# An antibody Fv against DNA polymerase III subunit beta

The target is bacterial DNA polymerase III subunit beta, possibly a single domain of it: MGLIIESTENKKILITGTDIELQTLYGRVEFAARANGKTLEIALSTFASLEAFEAKASVITTSVPMGNLNVELEAGQAQDLDNSLMYMKAALEQEGYSVIIEE

The starting Fv, with heavy (H:) and light (L:) chains each numbered sequentially: VH: EVQLVESGGVVVQPGGSLRLSCAASGFAFSFYSMSWVRQAPGKGLEWVSLIQPVGGTTYYADSVKGRFTISRDNSKNSLYLQMSSLRAEDTALYYCASQVPNPYISIGFAMAVWGKGTTVTVSS VL: DIQMTQSPSSLSASVGDRVTITCQASQVIYDELNWYQQKPGKAPKLLIYDATKLHTGVPSRFSGSGSGTDFTFTISSLQPEDIATYYCQQSDDSPWTFGPGTKVDIK

Modelled complex:
């Protein structure tokens, strides 16, 4: 499962070091569950497309952040992939992108 | 360059209200939890409040709960602290702080980036 | 709320001395312990996160150890520029409380 990250009128996806625009990126998340059972560390890797990821292409560096997101979970939330995808989607949407969780 | 710049600190009367601002630049502001930390003259550091990047979940020290409200405007890269029912013990230098904006390092909720602070004085 | 204590409250040492500061949490905080340096008139500076990990650009004479409730911060060879107040802070659970600080001076 991954993220489909789409540019919007207010937020373009630019290949780093260029003015080349992309309409979409494919994102994969990895997460680390901290020992306290409450903190979730989420890292984003981006690829040109799902097909590029499946073909084992390298990550692509763009204006979309590949940053680490650290979240203190609410009571009852699991340190798992589903919550990791939901939190990363929301963070990217707050940056101005349109994001869809792909099955 | 990553920067946090606080503003809005002034002298106010007890019972008064004040809004502090923190302008962020040089990083993807909406990815990071933001904190206010204060330091009374000659005293140690006191964590005041935090707002998470997602869902806007907020946390407060017991000493300010119900009187202070943290908020953020991600479109303006700005953090705010609305202070009301101010007391003499709220007199302090107020810092804005954040985690490191580095995609290759996670430091949990440690605060690697700090502003210079803005001074609030509550005095009759 | 998690209480943090530090010992000693202040110390004086000579250049080149090994300096040790301790920090204790009132409950288990795993490795969620950070160390900050604050020089007079300056904002705090993160030195160590996750109890033992050196933040980028921090000199190797600084180190941290411990887990659970008992933590130690060490300056292996004190330098004149290390005159500061040092704070521990837990980041396990809100409120993310600071210790009271340890003032370090040079004799």
């Amino acid at each position: 499962m991954g993220l489909i990250i789409e540019s919007t009128e207010n937020k373009k996806i630019l290949i780093t070091g260029t003015d080349i625009e992309l309409q979409t990126l494919y994102g994969r998340v990895e997460f680390a569950a901290r020992a306290n059972g409450k903190t979730l560390e989420i890292a984003l890797s981006t690829f040109a497309s799902l097909e590029a990821f499946e073909a084992k292409a390298s990550v692509i560096t763009t204006s979309v952040p590949m940053g680490n997101l650290n979240v203190e979970l609410e009571a009852g939330q699991a340190q798992d992939l589903d919550n990791s995808l939901m939190y990363m989607k929301a963070a990217l949407e707050q940056e101005g992108y349109s994001v869809i969780i792909e099955e | 360059e990553v920067q946090l710049v606080e503003s809005g600190g002034v002298v106010v009367q007890p019972g008064g209200s004040l809004r502090l601002s923190c302008a962020a630049s040089g990083f993807a502001f909406s990815f990071y939890s933001m904190s206010w930390v204060r330091q009374a003259p000659g005293k140690g550091l006191e964590w005041v409040s935090l707002i998470q990047p997602v869902g806007g979940t907020t946390y407060y020290a017991d000493s300010v709960k119900g009187r202070f409200t943290i908020s953020r405007d991600n479109s303006k890269n700005s953090l705010y602290l609305q202070m009301s029912s101010l007391r003499a013990e709220d007199t302090a230098l107020y810092y804005c702080a954040s985690q490191v904006p580095n995609p290759y390092i996670s430091i949990g909720f440690a605060m690697a980036v700090w502003g210079k602070g803005t001074t609030v004085t509550v005095s009759s | 709320d998690i209480q943090m204590t530090q010992s000693p409250s202040s110390l004086s040492a000579s250049v080149g001395d090994r300096v040790t500061i301790t920090c204790q949490a009132s409950q288990v905080i795993y490795d969620e312990l950070n160390w900050y340096q604050q020089k007079p008139g300056k904002a705090p500076k993160l030195l160590i996160y996750d109890a033992t990990k050196l933040h980028t650009g921090v000199p190797s004479r600084f180190s941290g150890s411990g887990s659970g409730t008992d933590f130690t911060f060490t300056i292996s060879s004190l330098q004149p520029e290390d005159i500061a107040t040092y704070y521990c802070q837990q980041s396990d659970d809100s409120p993310w409380t600071f210790g009271p600080g340890t003032k370090v001076d040079i004799k």

All structures and effects on binding here are a prediction model's presumably reasonable guesses, not measurements.

## CDR-H1 and the target's helical face

Trial 1 combines H:S30→N, H:T57→Y and H:I105→V, which produce looser predicted binding than the starting design, our incumbent. H:S30 lies against Q94 and hydrogen-bonds to E95 (residues without a prefix are the target's). Asparagine gives up both and only grazes P65 and G67, while neighboring H:F31 loses A91 and E95. H:Y57 gains L69, and H:V105 makes no lasting contact. The weakened hold on the helix probably explains why the incumbent stays.

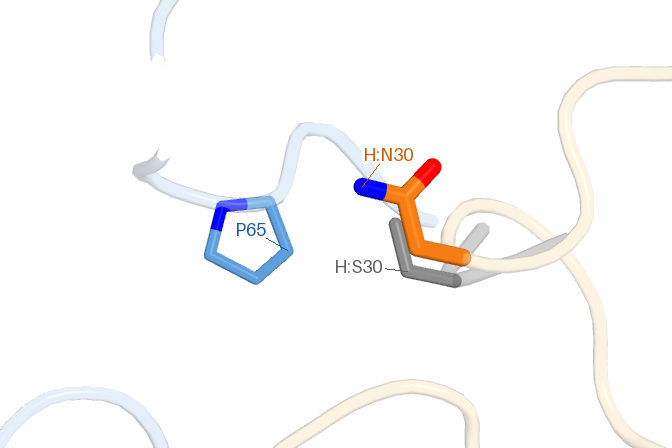
H:S30→N near P65, with the old binder laid onto the new pose; old side chains are gray, new ones orange and target residues blue. Dashes in these pictures mark polar contacts in a single prediction; the description keeps to bonds found in a majority of the models.

Trial 2 sets H:S30→W and L:E32→D against the incumbent: the variant is predicted to bind tighter. Tryptophan trades serine's hydrogen bond for broad packing on P65, A91, L92 and E95. H:F31 leaves those helix residues and settles on G67, N68 and L69, so the two aromatics cover adjoining patches. The shorter L:D32 keeps the salt bridge to R34. Burial of nonpolar surface is the likely gain, though neither swap is tested alone. Both carry forward.

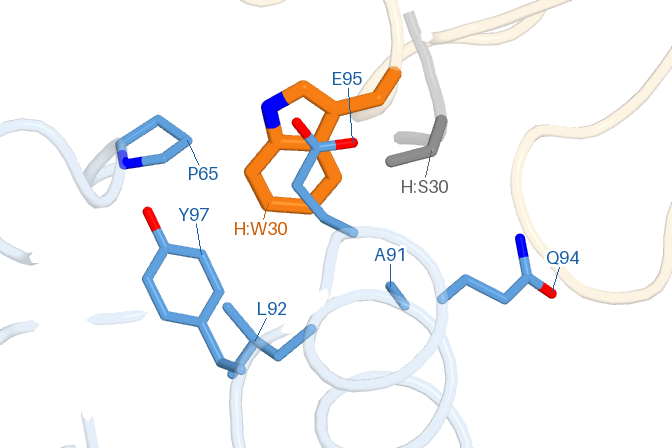
H:S30→W with P65, A91, L92, Q94, E95 and Y97.

## The R34 loop and the edge of CDR-H3

In trial 3, L:Y30→H, L:D50→N and L:S94→F, placed in the incumbent, favorably shift predicted binding. Histidine rests on A35 and N36 as tyrosine did. L:N50 replaces a salt bridge to R34 with a hydrogen bond, perhaps affordable because L:D31 and L:D32 also pair with that arginine. L:F94 packs against E72, which serine hardly reached, while H:F109 and L:W96 lose contact with it. Elsewhere, H:W30 gains Y97. The credit cannot be divided, and all three swaps join the incumbent.

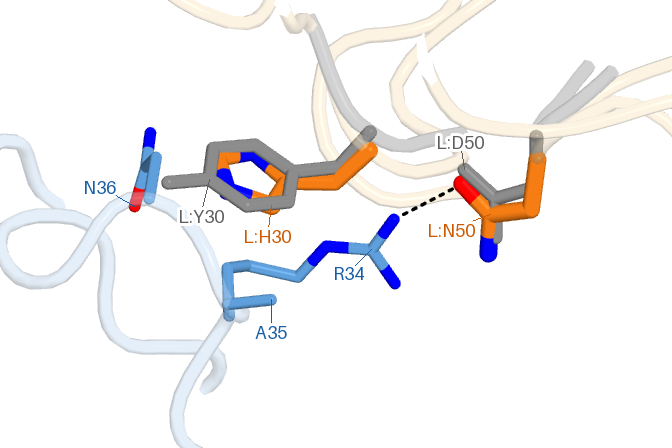
L:Y30→H and L:D50→N beside R34, A35 and N36.

With H:V100→I and H:Y104→F in trial 4, affinity will probably stay put. Neither valine nor isoleucine at H:100 holds a contact with the target. H:Y104 only brushes T61 and M66, and phenylalanine loses even that. These conservative swaps change little at the interface, and the incumbent stands.

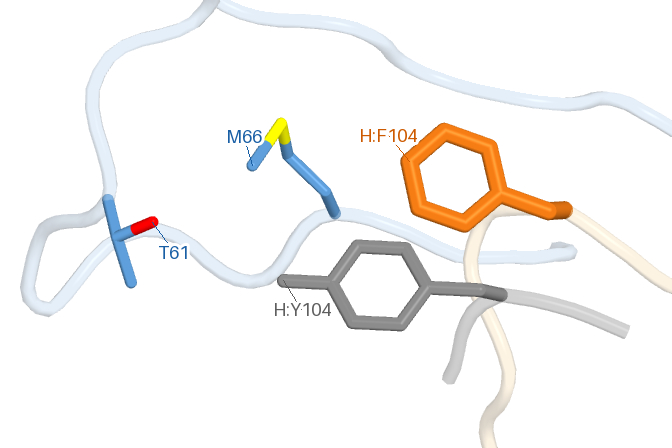
H:Y104→F near T61 and M66.

## CDR-H1 between the P65 loop and the helix

Trial 5 introduces H:F31→R, H:Y59→F and L:D92→A, giving looser predicted binding than the incumbent. H:F31 packs along P65, G67, N68, L69 and M88. Arginine keeps M88 and hydrogen-bonds to the backbone of P65, G67 and N68, but loses L69. H:F59 still lies on E72, and L:A92 retains the backbone bond to N36, although L:H30 slips off that residue. The new polar bonds seem a poor exchange for the ring's packing, and the swaps are dropped.

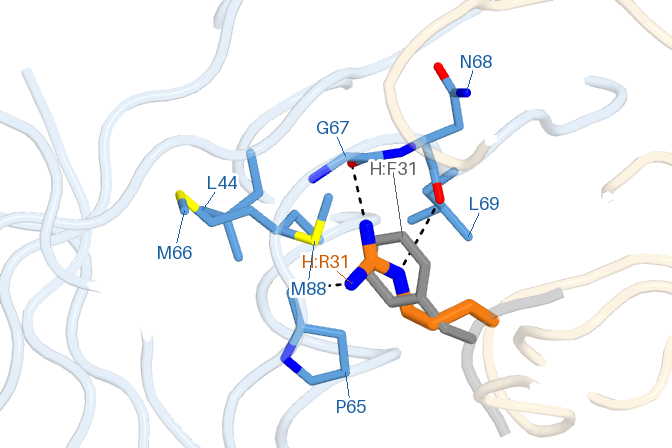
H:F31→R among L44, P65, M66, G67, N68, L69 and M88.

Trial 6 compares H:F31→E and H:F109→K with the incumbent: the variant is predicted to bind far more weakly. It cannot be placed reliably on the target, so there are no new contacts to interpret. The swaps remove the H:F31 packing and the ring that H:F109 lays on T39, N70 and V71. Burying charges at these sites would plausibly cost much in lost hydration. Neither is kept.

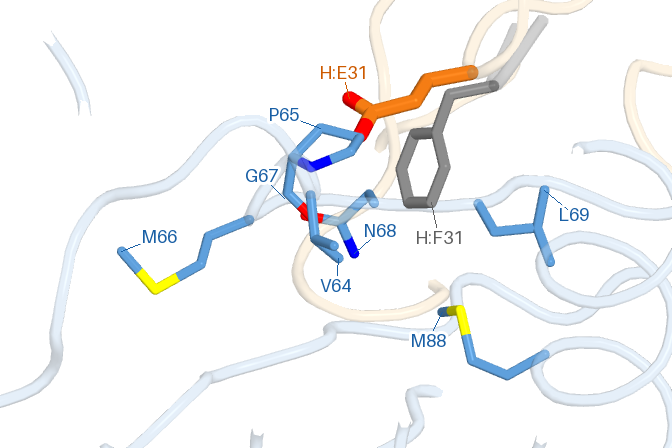
H:F31→E near V64 through L69 and M88, with the variant laid onto the earlier design's pose.

In trial 7, H:W30→R and H:G55→T unfavorably shift the incumbent's predicted binding. Arginine forms a salt bridge with E95 and leans on Q94, but abandons P65, L92 and Y97. H:F31 slides back toward the helix, away from N68 and L69. In CDR-H2, threonine loses the backbone bond from H:G55 to Q94, though H:V54 picks one up. An exposed salt bridge apparently does not repay the lost packing, so the incumbent remains.

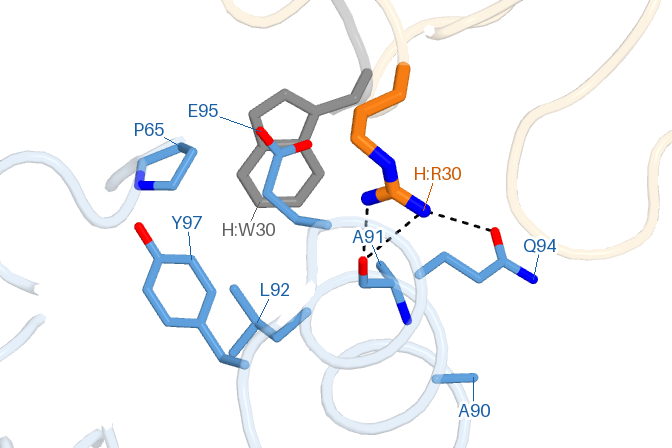
H:W30→R with P65, A90, A91, L92, Q94, E95 and Y97.

## Aromatic side chains around the interface

Given H:F109→G and L:H30→Y in trial 8, affinity will probably decrease. Glycine removes the packing on T39, N70 and V71. The restored tyrosine contacts A35 and N36 just as histidine does, and H:W30 loses Y97. The missing ring is the most visible change, but this pair alone cannot assign the cost. Both are discarded.

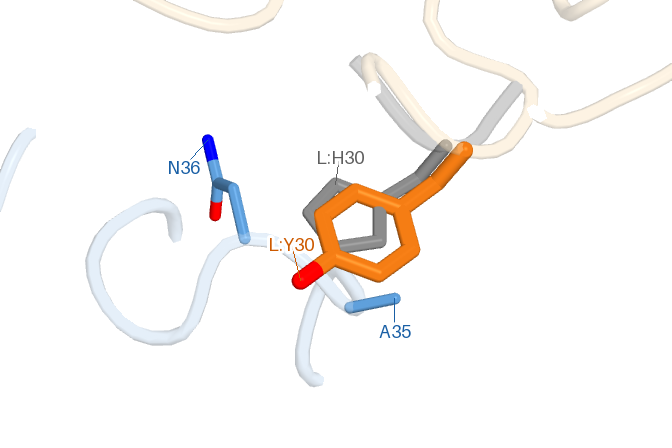
L:H30→Y beside A35 and N36.

Trial 9 pairs H:Y104→F with H:F109→G and yields predicted binding about equivalent to the incumbent's. Glycine again leaves the strand surface uncovered, H:Q52 loses V71, and H:F104 merely skims N68. The H:F109 ring therefore seems dispensable here. This points toward L:H30→Y as the liability in trial 8, although its contacts do not show why, and H:F104 could be compensating. The incumbent is unchanged.

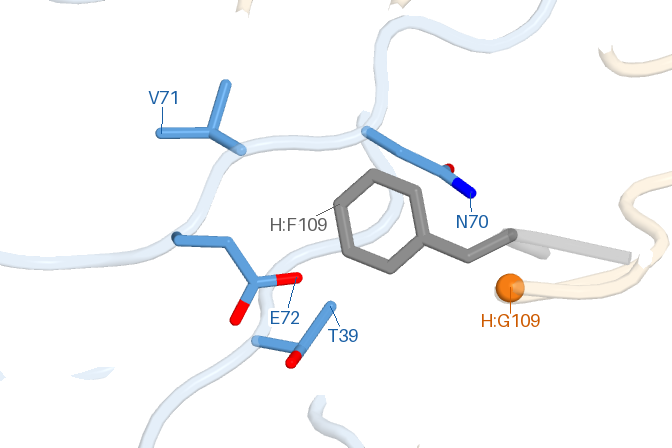
H:F109→G near T39, N70, V71 and E72.

Trial 10 puts H:W30→S and H:F31→M against the incumbent: the variant is expected to bind more weakly. Serine recovers its hydrogen bond to E95 but cannot cover tryptophan's patch. Methionine keeps P65 and M88 while losing G67, N68 and L69. The swaps are dropped, and they suggest that this surface favors broad rings over smaller or more flexible side chains.

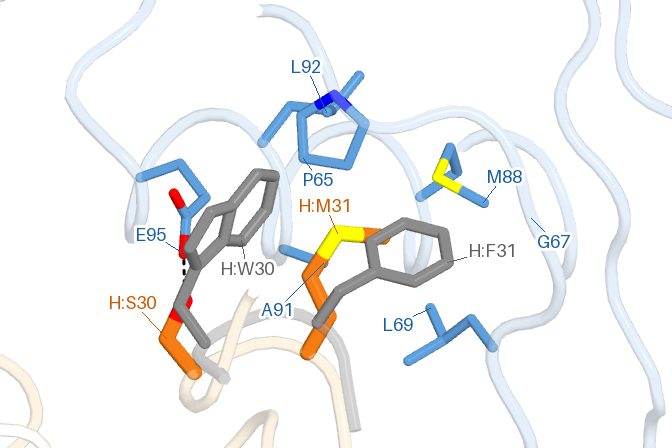
H:W30→S and H:F31→M with P65, G67, L69, M88, A91, L92 and E95.

In trial 11, H:Y59→H, H:F109→S and L:H30→E shift predicted binding very unfavorably. H:H59 all but loses E72, L:E30 leaves A35 and N36, and H:S109 exchanges packing for a hydrogen bond to E41. The whole pose moves: CDR-H2 finds new contacts on V71 and E72, but H:Q52 loses E72 and H:P53 loses its bond to Q94. Since glycine can be tolerated at H:109, the other swaps or the combination are the likelier cause. None is kept.

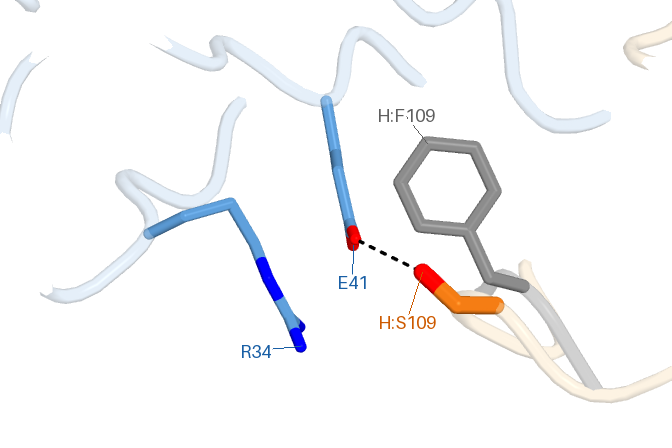
H:F109→S near R34 and E41, with the old binder laid onto the new pose.

With H:Y104→H, L:D31→Y and L:D92→F in trial 12, affinity will probably fall sharply. Histidine at H:104 stays marginal, just reaching M66. L:Y31 forfeits the salt bridge to R34 and contacts nothing steadily. L:F92 keeps the backbone bond to N36 and packs on A35 and N36, while L:H30 loses N36. The lost charge pair is a plausible cause, and the incumbent holds.

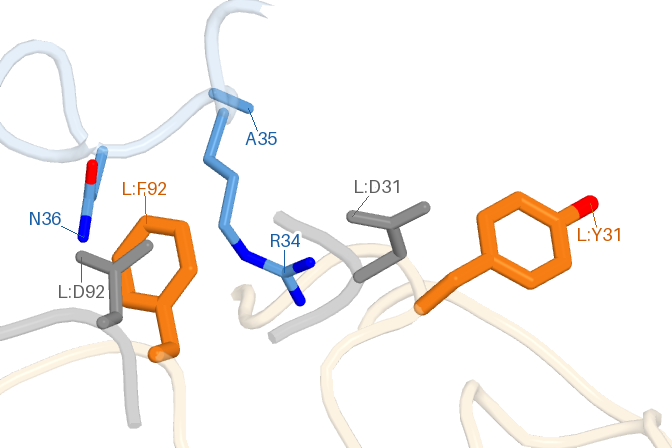
L:D31→Y and L:D92→F beside R34, A35 and N36.

## CDR-H3 along the strands, and the neighboring loops

Trial 13 makes H:Y104→F, H:I105→T and H:I107→M, producing tighter predicted binding than the incumbent. H:F104 now packs on M66, and H:T105 forms a backbone hydrogen bond to N68, which isoleucine only grazed. H:M107 lightly touches E41, and H:G108 gains a backbone bond to it. Because H:Y104→F brought no net gain in trials 4 and 9, the benefit probably depends on the loop seating differently as a whole. All three swaps carry forward.

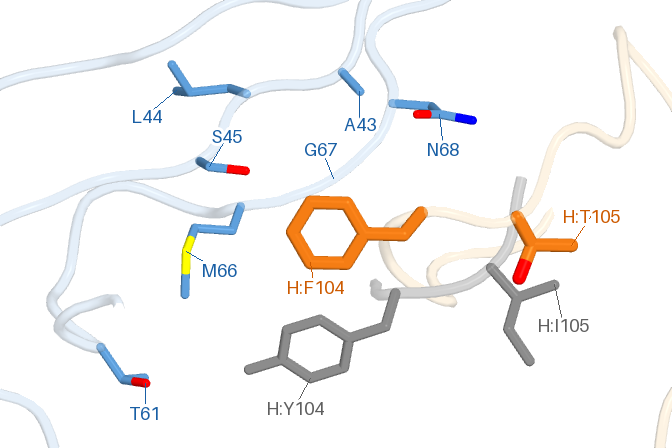
H:Y104→F and H:I105→T with A43, L44, S45, T61, M66, G67 and N68.

Trial 14 tests H:F104→S, H:G108→K and L:F94→G against the new incumbent: the variant is predicted to bind much more weakly. Serine loses M66, and glycine at L:94 vacates E72, which H:F109 and L:W96 reclaim. Lysine loses H:G108's backbone bonds to E41 and N70 and brings a positive charge against R34. The bonds from H:T105 to N68 and L:N50 to R34 also disappear. Repulsion and an unseated loop probably both contribute, and the swaps are dropped.

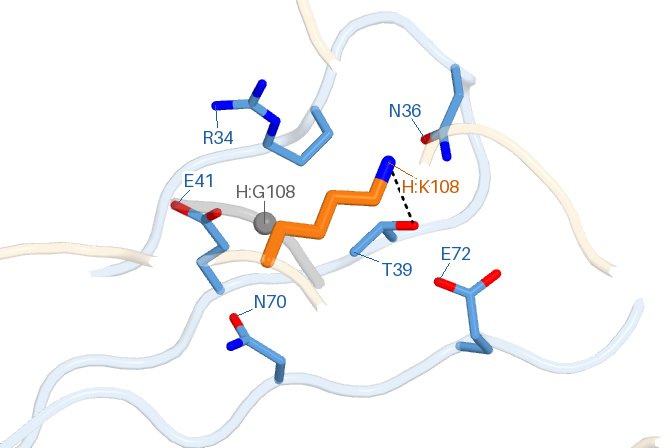
H:G108→K among R34, N36, T39, E41, N70 and E72.

In trial 15, H:F31→T, H:V54→H and H:F104→Q shift predicted binding strongly for the worse. No dependable complex emerges. In the incumbent, H:F31 covers the P65 loop and M88, H:V54 fits against L69, Y87 and A91, and H:F104 rests on M66. Making all these sites more polar presumably removes too much hydrophobic contact, though their shares are unknown. The incumbent stays.

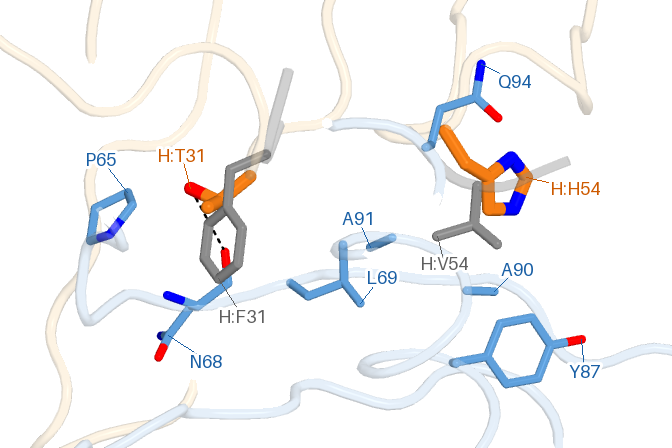
H:F31→T and H:V54→H with P65, N68, L69, Y87, A90, A91 and Q94.

Given H:F31→I and L:D31→E in trial 16, affinity will probably decrease. Isoleucine retains L69 and M88 but misses P65, G67 and N68. Glutamate keeps aspartate's charge, yet the longer side chain hardly meets R34. New contacts, including a hydrogen bond from H:S106 to R34, do not make up the difference. Shape appears to matter even when chemical class is preserved, and neither swap is kept.

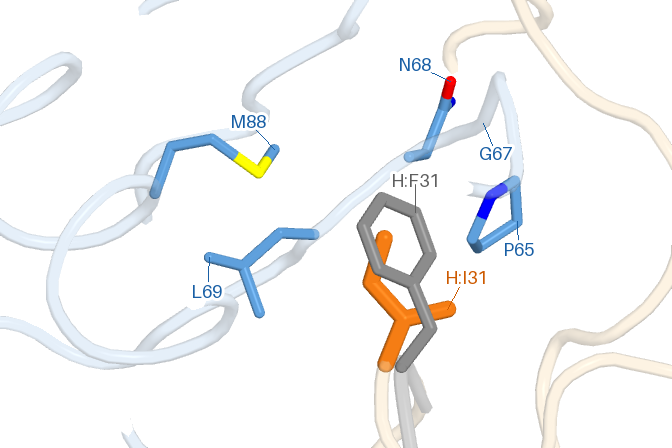
H:F31→I with P65, G67, N68, L69 and M88.

Trial 17 combines H:T105→V, H:S106→D and H:G108→S, giving far looser predicted binding than the incumbent. Valine, similar in shape to threonine, loses the backbone bond to N68, which H:D106 takes up. H:S106's hydrogen bond to E41 is gone, as might be expected when an acid replaces a donor to glutamate. H:S108 keeps the bond to N70 but not to E41. Releasing E41 plausibly drives the loss, and the incumbent stands.

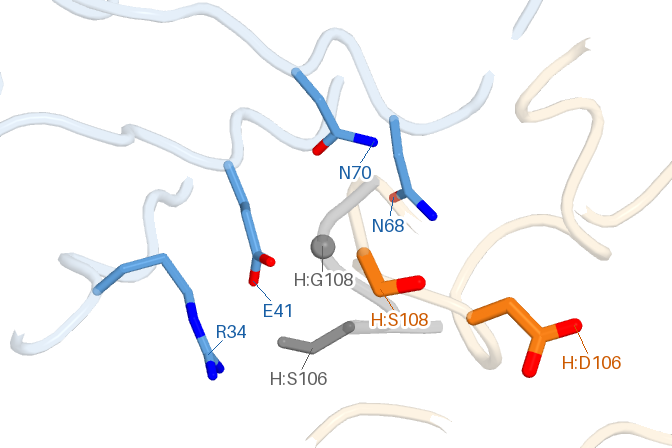
H:S106→D and H:G108→S with R34, E41, N68 and N70.

## What the target wants

The best design is the incumbent from trial 13, with a confidently modeled interface and far better predicted binding than the start. It carries H:S30→W, H:Y104→F, H:I105→T, H:I107→M, L:Y30→H, L:E32→D, L:D50→N and L:S94→F.

Its sequence: VH: EVQLVESGGVVVQPGGSLRLSCAASGFAFWFYSMSWVRQAPGKGLEWVSLIQPVGGTTYYADSVKGRFTISRDNSKNSLYLQMSSLRAEDTALYYCASQVPNPFTSMGFAMAVWGKGTTVTVSS VL: DIQMTQSPSSLSASVGDRVTITCQASQVIHDDLNWYQQKPGKAPKLLIYNATKLHTGVPSRFSGSGSGTDFTFTISSLQPEDIATYYCQQSDDFPWTFGPGTKVDIK

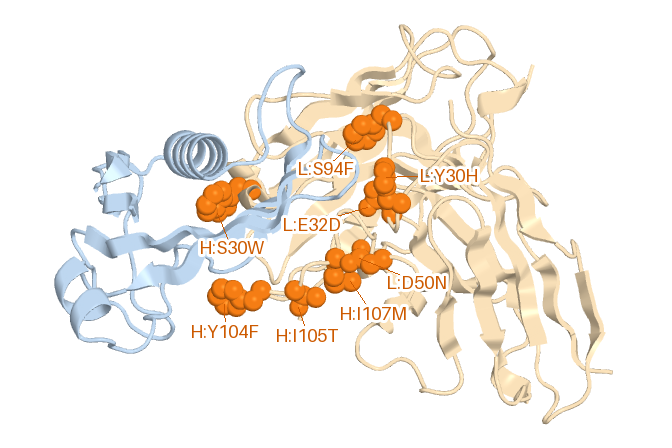
The whole final complex, with the target pale blue, the binder pale orange and side chains that differ from the start as orange spheres.

The predictions favor large aromatics between the P65 loop and the helix: tryptophan at H:30 for P65, A91, L92 and E95, and phenylalanine at H:31 for P65, G67 through L69, and M88. Beside them, they favor a compact hydrophobe at H:54 and glycine at H:55, whose backbone binds Q94.

In CDR-H3, they favor H:F104 on M66, followed by small residues that hydrogen-bond to the strands: H:T105 to N68, H:S106 to E41, and H:G108 to E41 and N70. The H:F109 ring appears more negotiable. On the light chain, they favor aspartates at L:31 and L:32 for R34, a neutral partner at L:50, histidine at L:30 against A35 and N36, and a ring at L:94 on E72.

They disfavor charged or smaller replacements for the CDR-H1 aromatics, a positive charge beside R34, an acid facing E41, and larger residues at H:108. Since every trial changes several residues, these preferences are firmest where they recur, above all at H:30 and H:31.